# Shaping a helical minibinder against a GAF domain

The target, from a GAF domain-containing protein of Pseudomonadota: MTANALLLNALLPLVAELSSQLPETERYRRLLAALRTVLPADAAALLRCERGADGSDWLRPLAIDGLSPDTLGRRFRLREHPRFAALLAAGQALRFPSDSPLPDPYDGLVAHHSGAPLPVHDCMGCVLQVDGQPWGLLTLDALQPGSFAGDAPLAALQAFSNLAAATVATAARLRQLEQSVHNERQRAEHFRRHAPLAAPRLLVHSSAMRA

The starting binder, 94 residues long: DDDDDDIMEKIIKVFFKLLIDDIQEVLRRFKEYYDEDDEEYRRVFKILKRLENLLEDALDNGNFRSFLDFLEDLEDSDDFARLLRYLRRFRRRR

Modelled complex:
């Protein structure tokens, strides 16, 4: 048996349905904590892709760990942040080592530790795709250069991101289905209240009902 | 490729821990909303408790087979669909 394939097929519906029982913020916080147990880092974030009314693309943090708390209230315009743009375009996990020419979007936002400035020295991230479309990003930052060197950290981030995207996709579908059921119940309740009570009744036996 | 298998196993175990935490929270909320006449509630409660125990056994003792066997049994019966349908109804009460 391919144990990993069977485990993945069994896990996704359970993770998605059970995680949807939690408040959304707690769900994302737990996901980041889980990520950091697999991939140690000084900071982590989960960001959601959003489209502004003017058609501009933004990234909004849904959960953070190890970043300044006011980061959670920010929105990052995609056009201003080439690392986020690279992650969305690649569709896979990417590393940005300390000598990367692309600016770190979290520059100045990594939480102080013992009052010292903590510059970011190694970064990686991965897009979460839902239904073939970018849904959001997972990002990791480390203060020590080389923290994400090699193929293993990228492979782990990619695998984690694929599972996280699948749970997000399933949770989103459950919310859409629940809203559709609610809307139909509201329509049915409204119709019952306003429909005439004298609706025609068919007094037929089974052979005549074949119409 | 051995390293890739170790990474995937670590990631699966992390998601098992997330499942256990989620099951425990759902079970806690179930105790707050108890309906003695709801046979589906009792059935779902037993399934969730069994899943929690099997996931813990997998993490503690490496017994992933028992978890997979139980899920196959659930999928072969109506109990899996019943579980998911009940959880969706229960979520609406938040």
């Amino acid at each position: 048996m391919t144990a990993n394939a069977l485990l993945l097929n069994a896990l996704l519906p359970l993770v998605a349905e059970l995680s949807s029982q939690l408040p959304e913020t707690e769900r994302y916080r737990r996901l980041l904590a889980a990520l950091r147990t697999v991939l140690p880092a000084d900071a982590a974030a989960l960001l959601r892709c959003e489209r502004g009314a003017d058609g501009s693309d933004w990234l909004r943090p849904l959960a953070i760990d190890g970043l300044s708390p006011d980061t959670l209230g920010r929105r990052f315009r995609l056009r201003e942040h080439p690392r986020f743009a690279a992650l969305l375009a690649a569709g896979q996990a990417l590393r940005f080592p300390s000598d990367s020419p692309l600016p770190d979007p979290y520059d100045g936002l990594v939480a102080h530790h013992s009052g010292a400035p903590l510059p970011v020295h190694d970064c990686m991230g991965c897009v979460l795709q839902v239904d073939g479309q970018p849904w959001g990003l997972l990002t990791l930052d480390a203060l020590q250069p080389g923290s994400f060197a090699g193929d293993a950290p990228l492979a782990a981030l990619q695998a984690f991101s694929n599972l996280a995207a699948a749970t997000v996709a399933t949770a989103a579908r459950l919310r859409q289905l629940e809203q559709s059921v609610h809307n139909e119940r509201q329509r049915a309740e409204h119709f019952r209240r306003h429909a005439p009570l004298a609706a025609p009744r068919l007094l037929v036996h089974s052979s005549a009902m074949r119409a | 490729d051995d390293d890739d298998d170790d990474i995937m196993e670590k990631i699966i175990k992390v998601f098992f821990k997330l499942l256990i935490d989620d099951i425990q929270e759902v079970l806690r909320r179930f105790k707050e909303y108890y309906d003695e006449d709801d046979e589906e509630y009792r059935r779902v409660f037993k399934i969730l408790k069994r899943l929690e125990n099997l996931l813990e056994d997998a993490l503690d003792n490496g017994n992933f087979r028992s978890f997979l066997d139980f899920l196959e049994d659930l999928e072969d019966s109506d109990d899996f669909a019943r579980l998911l349908r009940y959880l969706r109804r229960f979520r609406r009460r938040r």

The site is mostly helical. The target's first helix presents L7, L11, L14 and L18, while its A34, V38, F160 and L163 form a neighbouring hydrophobic patch. Polar target residues, including E17, Q21, R30 and E178, lie along the edges. The binder meets this surface mainly with helices 1 and 4, helped by helices 2 and 3.

All structures here are predictions, and each verdict on binding is computed from them rather than measured. Changes are always in the binder, and each mutant is compared with the working design, the best one so far.

## Helix 1 and its neighbours

What does L19P + L48G + F64A do? Predicted binding is far weaker, and the mutant cannot be placed reliably on the target. Binder L19 normally rests against target L11, L14 and V15, F64 covers target L7, and L48 grazes target L18. Proline lacks the backbone NH that a helix needs, making L19P a likely culprit, though the other changes also remove hydrophobic bulk.

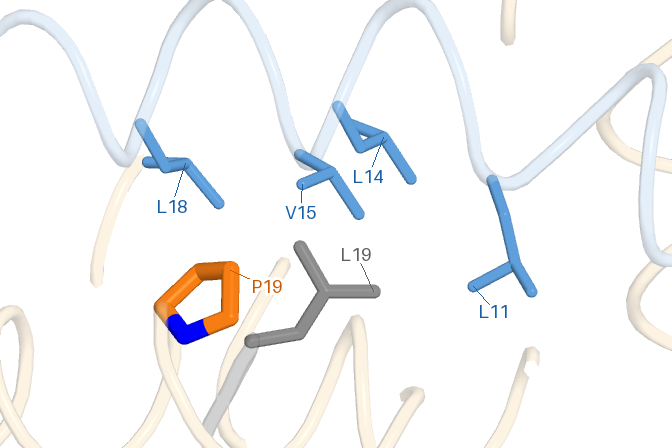
L19P laid onto the earlier pose near target L11, L14, V15 and L18, with the old side chain gray, the new one orange and the target's residues blue. Dashes in these pictures mark polar contacts in a single prediction; the text goes by what most predictions agree on, which may be fewer bonds.

How does I11L + L19W + R88Y fare? It underperforms in silico. In helix 1, leucine at 11 keeps target V38, A159 and F160 but loses A156, while tryptophan at 19 trades target L14 for L8. In helix 4, Y88 moves from target L174 to E178. The altered hydrophobic shapes may fit less well, but their effects cannot be separated.

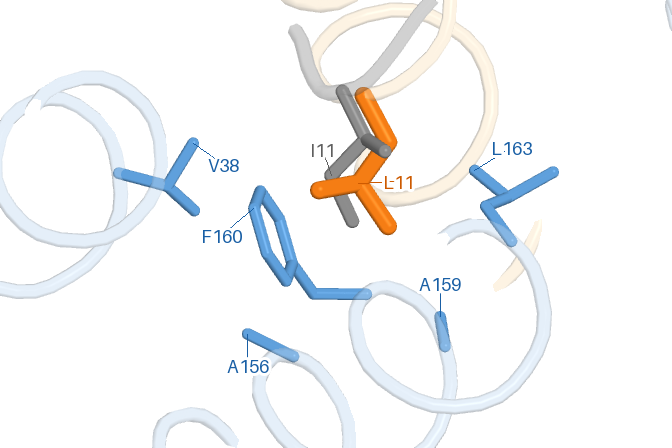
I11L beside target V38, A156, A159, F160 and L163.

What about K17R + L51I? The modelled interface improves, and this becomes the working design. Neither residue at binder position 17 holds a lasting target contact, and I51 in helix 2 meets target L14 just as leucine did. Elsewhere, binder E9 gains a hydrogen bond to target N4, and F15 reaches target A164 and T167. The local contacts do not explain the gain, which may be indirect.

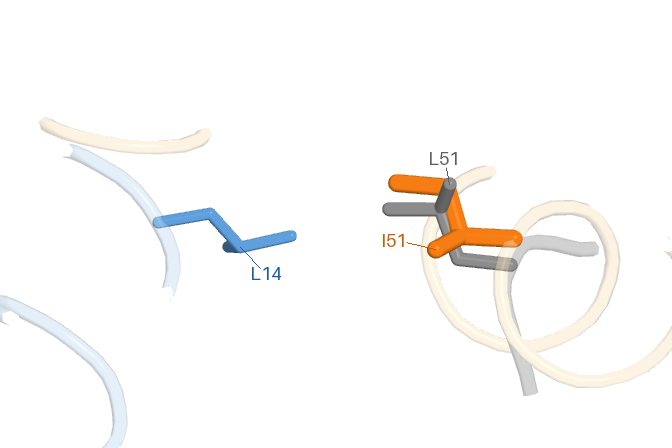
L51I next to target L14.

Does I12L + V26N make a difference? Predicted binding is essentially unchanged, so the working design stays. Leucine at 12 extends from target N4 to A5 and L8. Farther along helix 1, N26 keeps valine's contacts with target L18 and Q21 and adds a hydrogen bond to the L18 backbone. Extra contacts do not always add up to a better prediction.

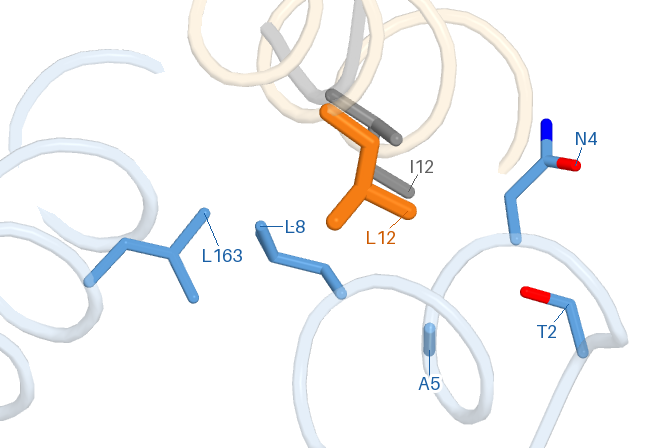
I12L among target T2, N4, A5, L8 and L163.

## Around the target's first helix

What happens with F64A + R91Y? The mutant performs about the same in silico and is not kept. Alanine at 64 in helix 3 lets go of target N4 and L7. In helix 4, tyrosine gives up R91's salt bridges to target E17 and E178 and lies against Q21 and L22 instead. The binder also repositions, and new helix 1 contacts with target L12, V15 and S19 may offset the losses.

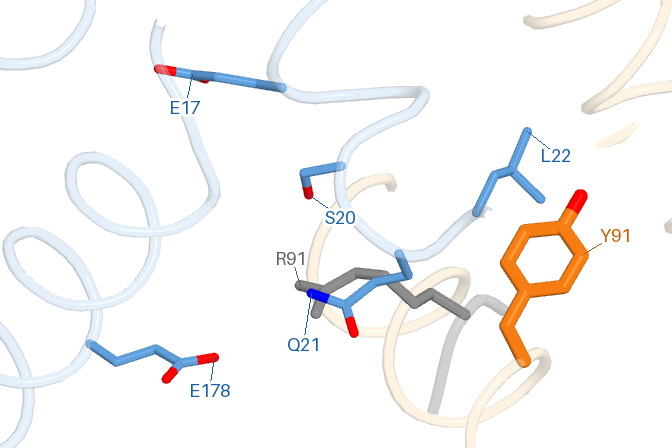
R91Y with target E17, S20, Q21, L22 and E178.

Does D5S + R65Q matter? The modelled interface holds level, and the working design stands. These positions, in helices 1 and 3, make no sustained target contact before or after, which probably explains why removing their charges does so little. A salt bridge from binder R88 to target E178 disappears without evident cost.

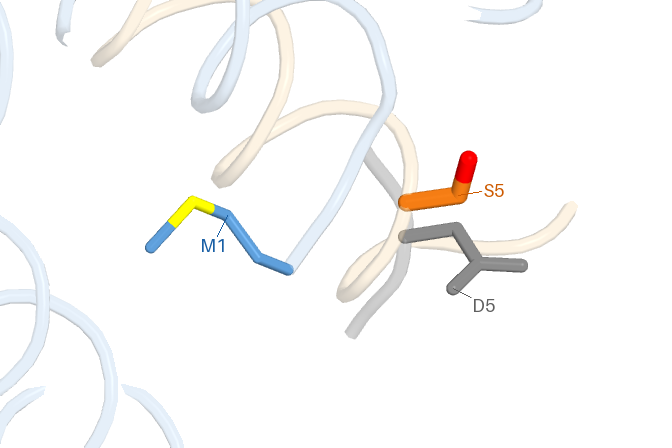
D5S shown with target M1.

Where does V26N + L68G + F80Y lead? It is expected to be a far stronger binder, and all three changes are carried forward. In helix 4, Y80 keeps phenylalanine's contact with target L14 and adds hydrogen bonds to the backbone of A10 and L14. Tyrosine suits such a spot because it carries a hydroxyl on a ring that can still cover a leucine.

Binder N26 again bonds to the target L18 backbone, while position 68 only brushes target L7 as either leucine or glycine. Since V26N brought no gain alongside I12L, F80Y is the tempting explanation, but no mutant isolates it.

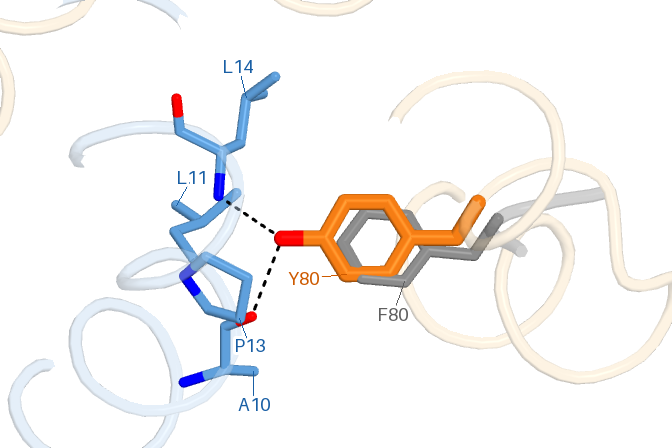
F80Y beside target A10, L11, P13 and L14.

And L19P + G68V? This pair is predicted to weaken binding severely, leaving no trustworthy bound arrangement. Binder G68 had only a marginal contact with target L7, whereas L19 sat against target L11, L14 and V15. Both mutants containing P19 behave this way, which suggests that proline disrupts helix 1 in the middle of the interface.

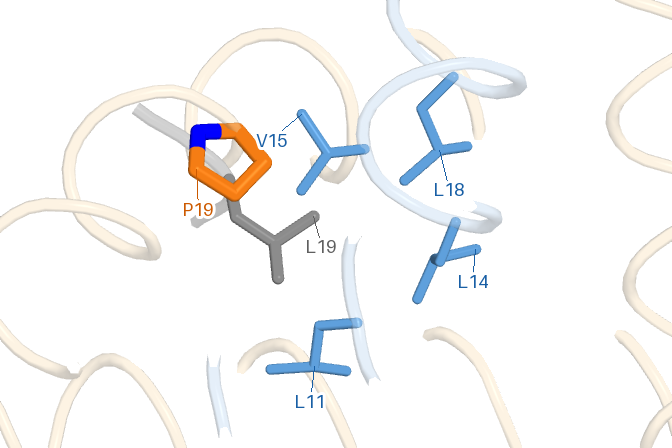
L19P laid onto the earlier pose beside target L11, L14, V15 and L18.

## Along helices 1 and 4

How does M8E + I12L + F67I compare? The modelled interface deteriorates. Glutamate at 8 leaves target A159 for N4 and a hydrogen bond with T2, while neighbouring binder E9 loses its bonds to T2 and N4. Leucine at 12 drops target A5, and in helix 3, isoleucine at 67 touches target L7 where phenylalanine reached L11. Losing that ring may matter, particularly as I12L was tolerated earlier.

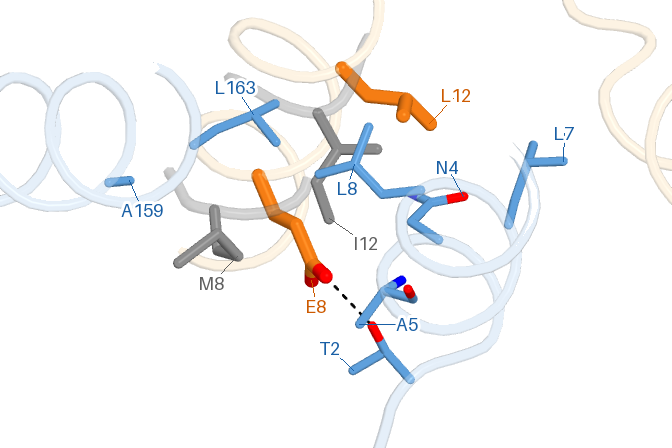
I12L and M8E near target T2, N4, A5, L7, L8, A159 and L163.

What comes of N26F + L87K? Predicted binding is much weaker, and the binder settles into a different position. Phenylalanine at 26 still touches target L18 but cannot supply asparagine's hydrogen bond. Binder L87 lay against target E17 and L18, with a backbone hydrogen bond to Q21, yet lysine scarcely reaches E17. A nearby opposite charge seems a poor substitute for a snug fit, though either change could be responsible.

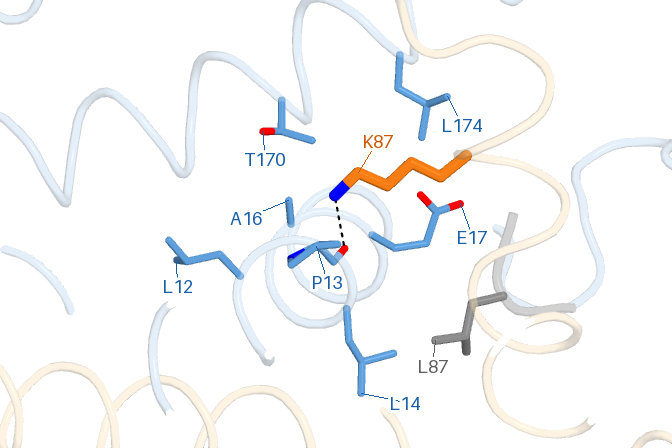
L87K, with the old binder laid onto the new pose, near target P13, L14, A16, E17 and L174.

What is the effect of V14W + L84R? The mutant underperforms drastically in silico, with no dependable model of the complex. Binder V14 fits against target A34 and V38, where tryptophan is probably too large. Binder L84 covers target P13 and L14, a nonpolar surface with little to offer arginine's charge. Crowding, charge burial or both could account for the result.

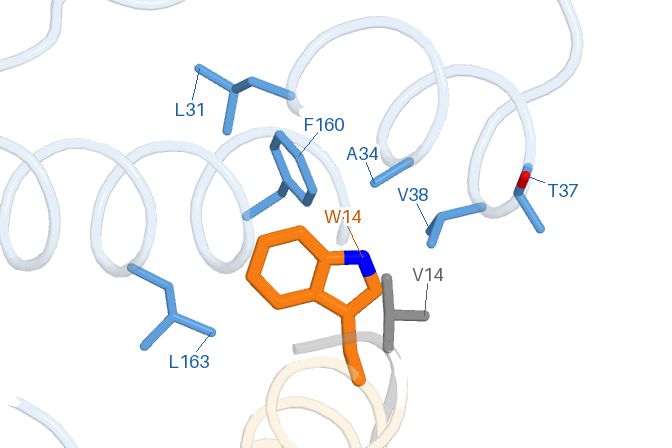
V14W with target L31, A34, T37, V38, F160 and L163.

How about I12A + D21E + R29A, all in helix 1? It is expected to be a weaker binder. Alanine at 12 keeps target N4 but falls short of A5 and L8. Alanine at 29 loses arginine's contact with target L22 and its hydrogen bond to the Q21 backbone. Binder position 21 only skims target R30 either way, so the two shortened side chains are the likelier causes.

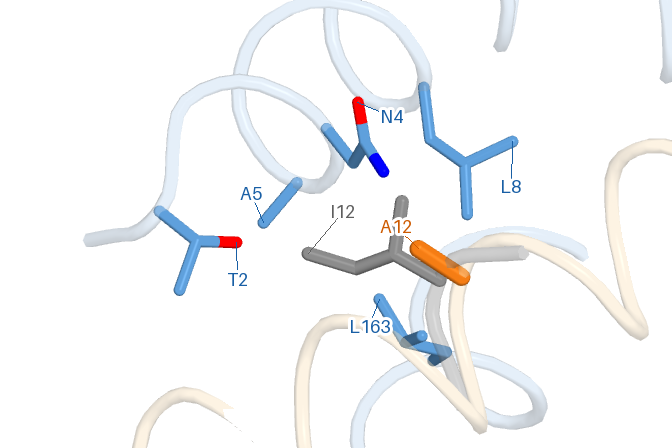
I12A near target T2, N4, A5, L8 and L163.

## Helix 3 and the rim

What does R29L + F64L bring? The modelled interface deteriorates sharply. Leucine at 29 hardly meets target Q21, losing the backbone hydrogen bond and the L22 contact. Leucine at 64 retains target N4 and L7, although binder F16 loses target L7 and L11. Both mutants lacking R29 fall behind, hinting that a long polar side chain suits this edge, but each carries other changes.

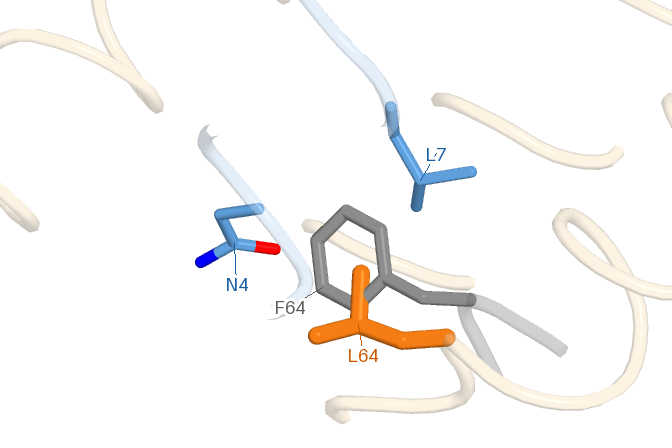
F64L beside target N4 and L7.

What follows from F64S + F67Y in helix 3? This pair is predicted to weaken binding. Serine at 64 hydrogen-bonds to target N4 but gives up L7. Tyrosine at 67 leaves target L11 and only grazes L6, and binder F16 and L71 lose target L11 too. Because F64A was tolerated with R91Y, and the mutant with F67I also lost ground, suspicion leans toward position 67.

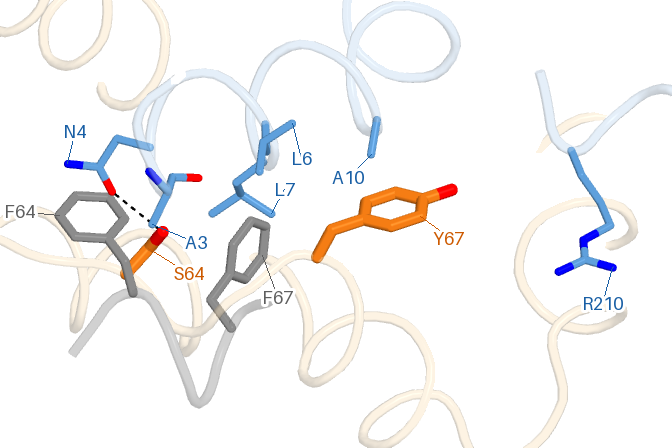
F67Y and F64S, with the old binder laid onto the new pose, near target N4, L6, L7 and A10.

What about M8E + R94Q? The mutant outperforms the working design in silico and replaces it. Glutamate at 8 gives up methionine's contact with target A159 and finds no regular partner, while Q94 at the binder's tail just brushes target Q21. These contacts do not account for the improvement. The result does suggest that M8E alone was not the problem when it came with I12L and F67I.

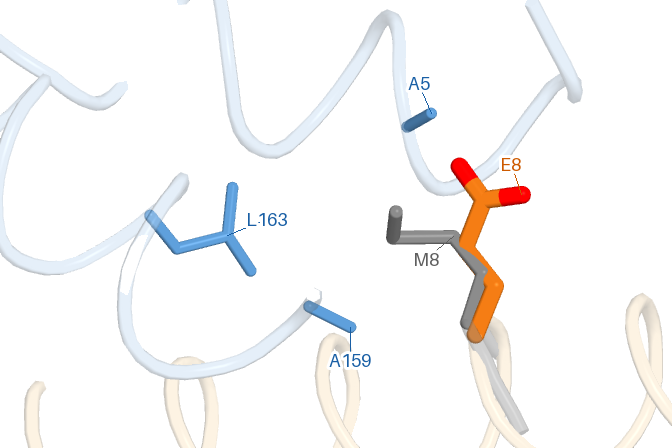
M8E with target A5, A159 and L163.

How does E75M + R91L turn out? Predicted binding is weaker, and the mutant is set aside. Methionine at 75 in helix 3 makes fuller contact with target A10 than glutamate did. Leucine at 91 keeps target S20 but loses Q21 and the salt bridges to E17 and E178. Those losses may contribute, although the R91Y mutant, which docked differently, managed without the bridges.

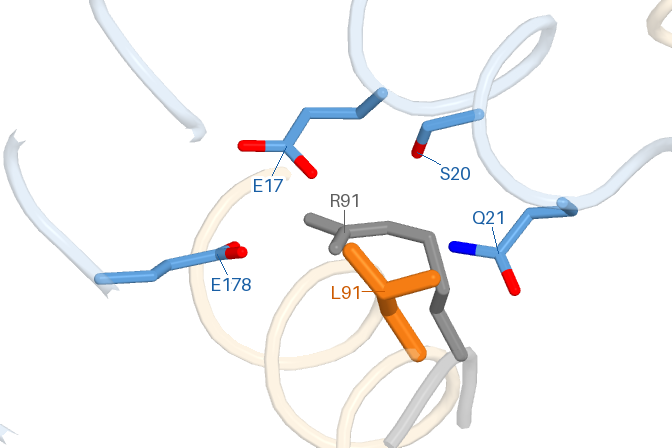
R91L among target E17, S20, Q21 and E178.

## The whole interface

The best design overall carries M8E + K17R + V26N + L51I + L68G + F80Y + R94Q. Its interface is modelled with confidence, and its predicted binding is far stronger than that of the starting binder.

Its sequence: DDDDDDIEEKIIKVFFRLLIDDIQENLRRFKEYYDEDDEEYRRVFKILKRIENLLEDALDNGNFRSFGDFLEDLEDSDDYARLLRYLRRFRRRQ

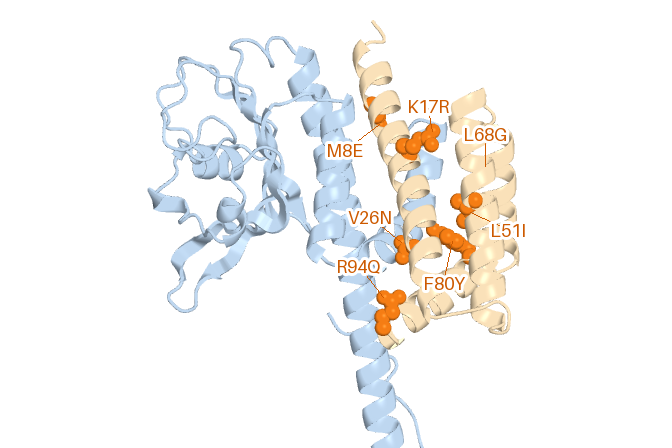
The final complex, with the target pale blue, the binder pale orange and side chains that differ from the start as orange spheres.

The predictions favor an unbroken helix 1 with a well-fitted hydrophobic face. Binder I11, V14 and F15 cover the patch around target A34, V38 and F160, with a compact residue apparently preferred at 14. Binder I12, F16 and L19, backed by F67, cover the target's first helix. In helix 4, leucines at 84 and 87 lie along target P13, L14, E17 and L18.

Around that core, the models favor polar groups that reach a partner. Binder Y80 and N26 hydrogen-bond to the target backbone, D22 pairs with target R30, and R88 and R91 face target E17 and E178. Arginine also appears useful at 29.

Since the changes came in groups, the warnings are inferences. The predictions argue most clearly against proline at binder position 19. They also discourage great bulk at 14 or 26, positive charge at 84 or 87, trimming 12 to alanine, nonpolar replacements at 29, and giving up the phenylalanine at 67.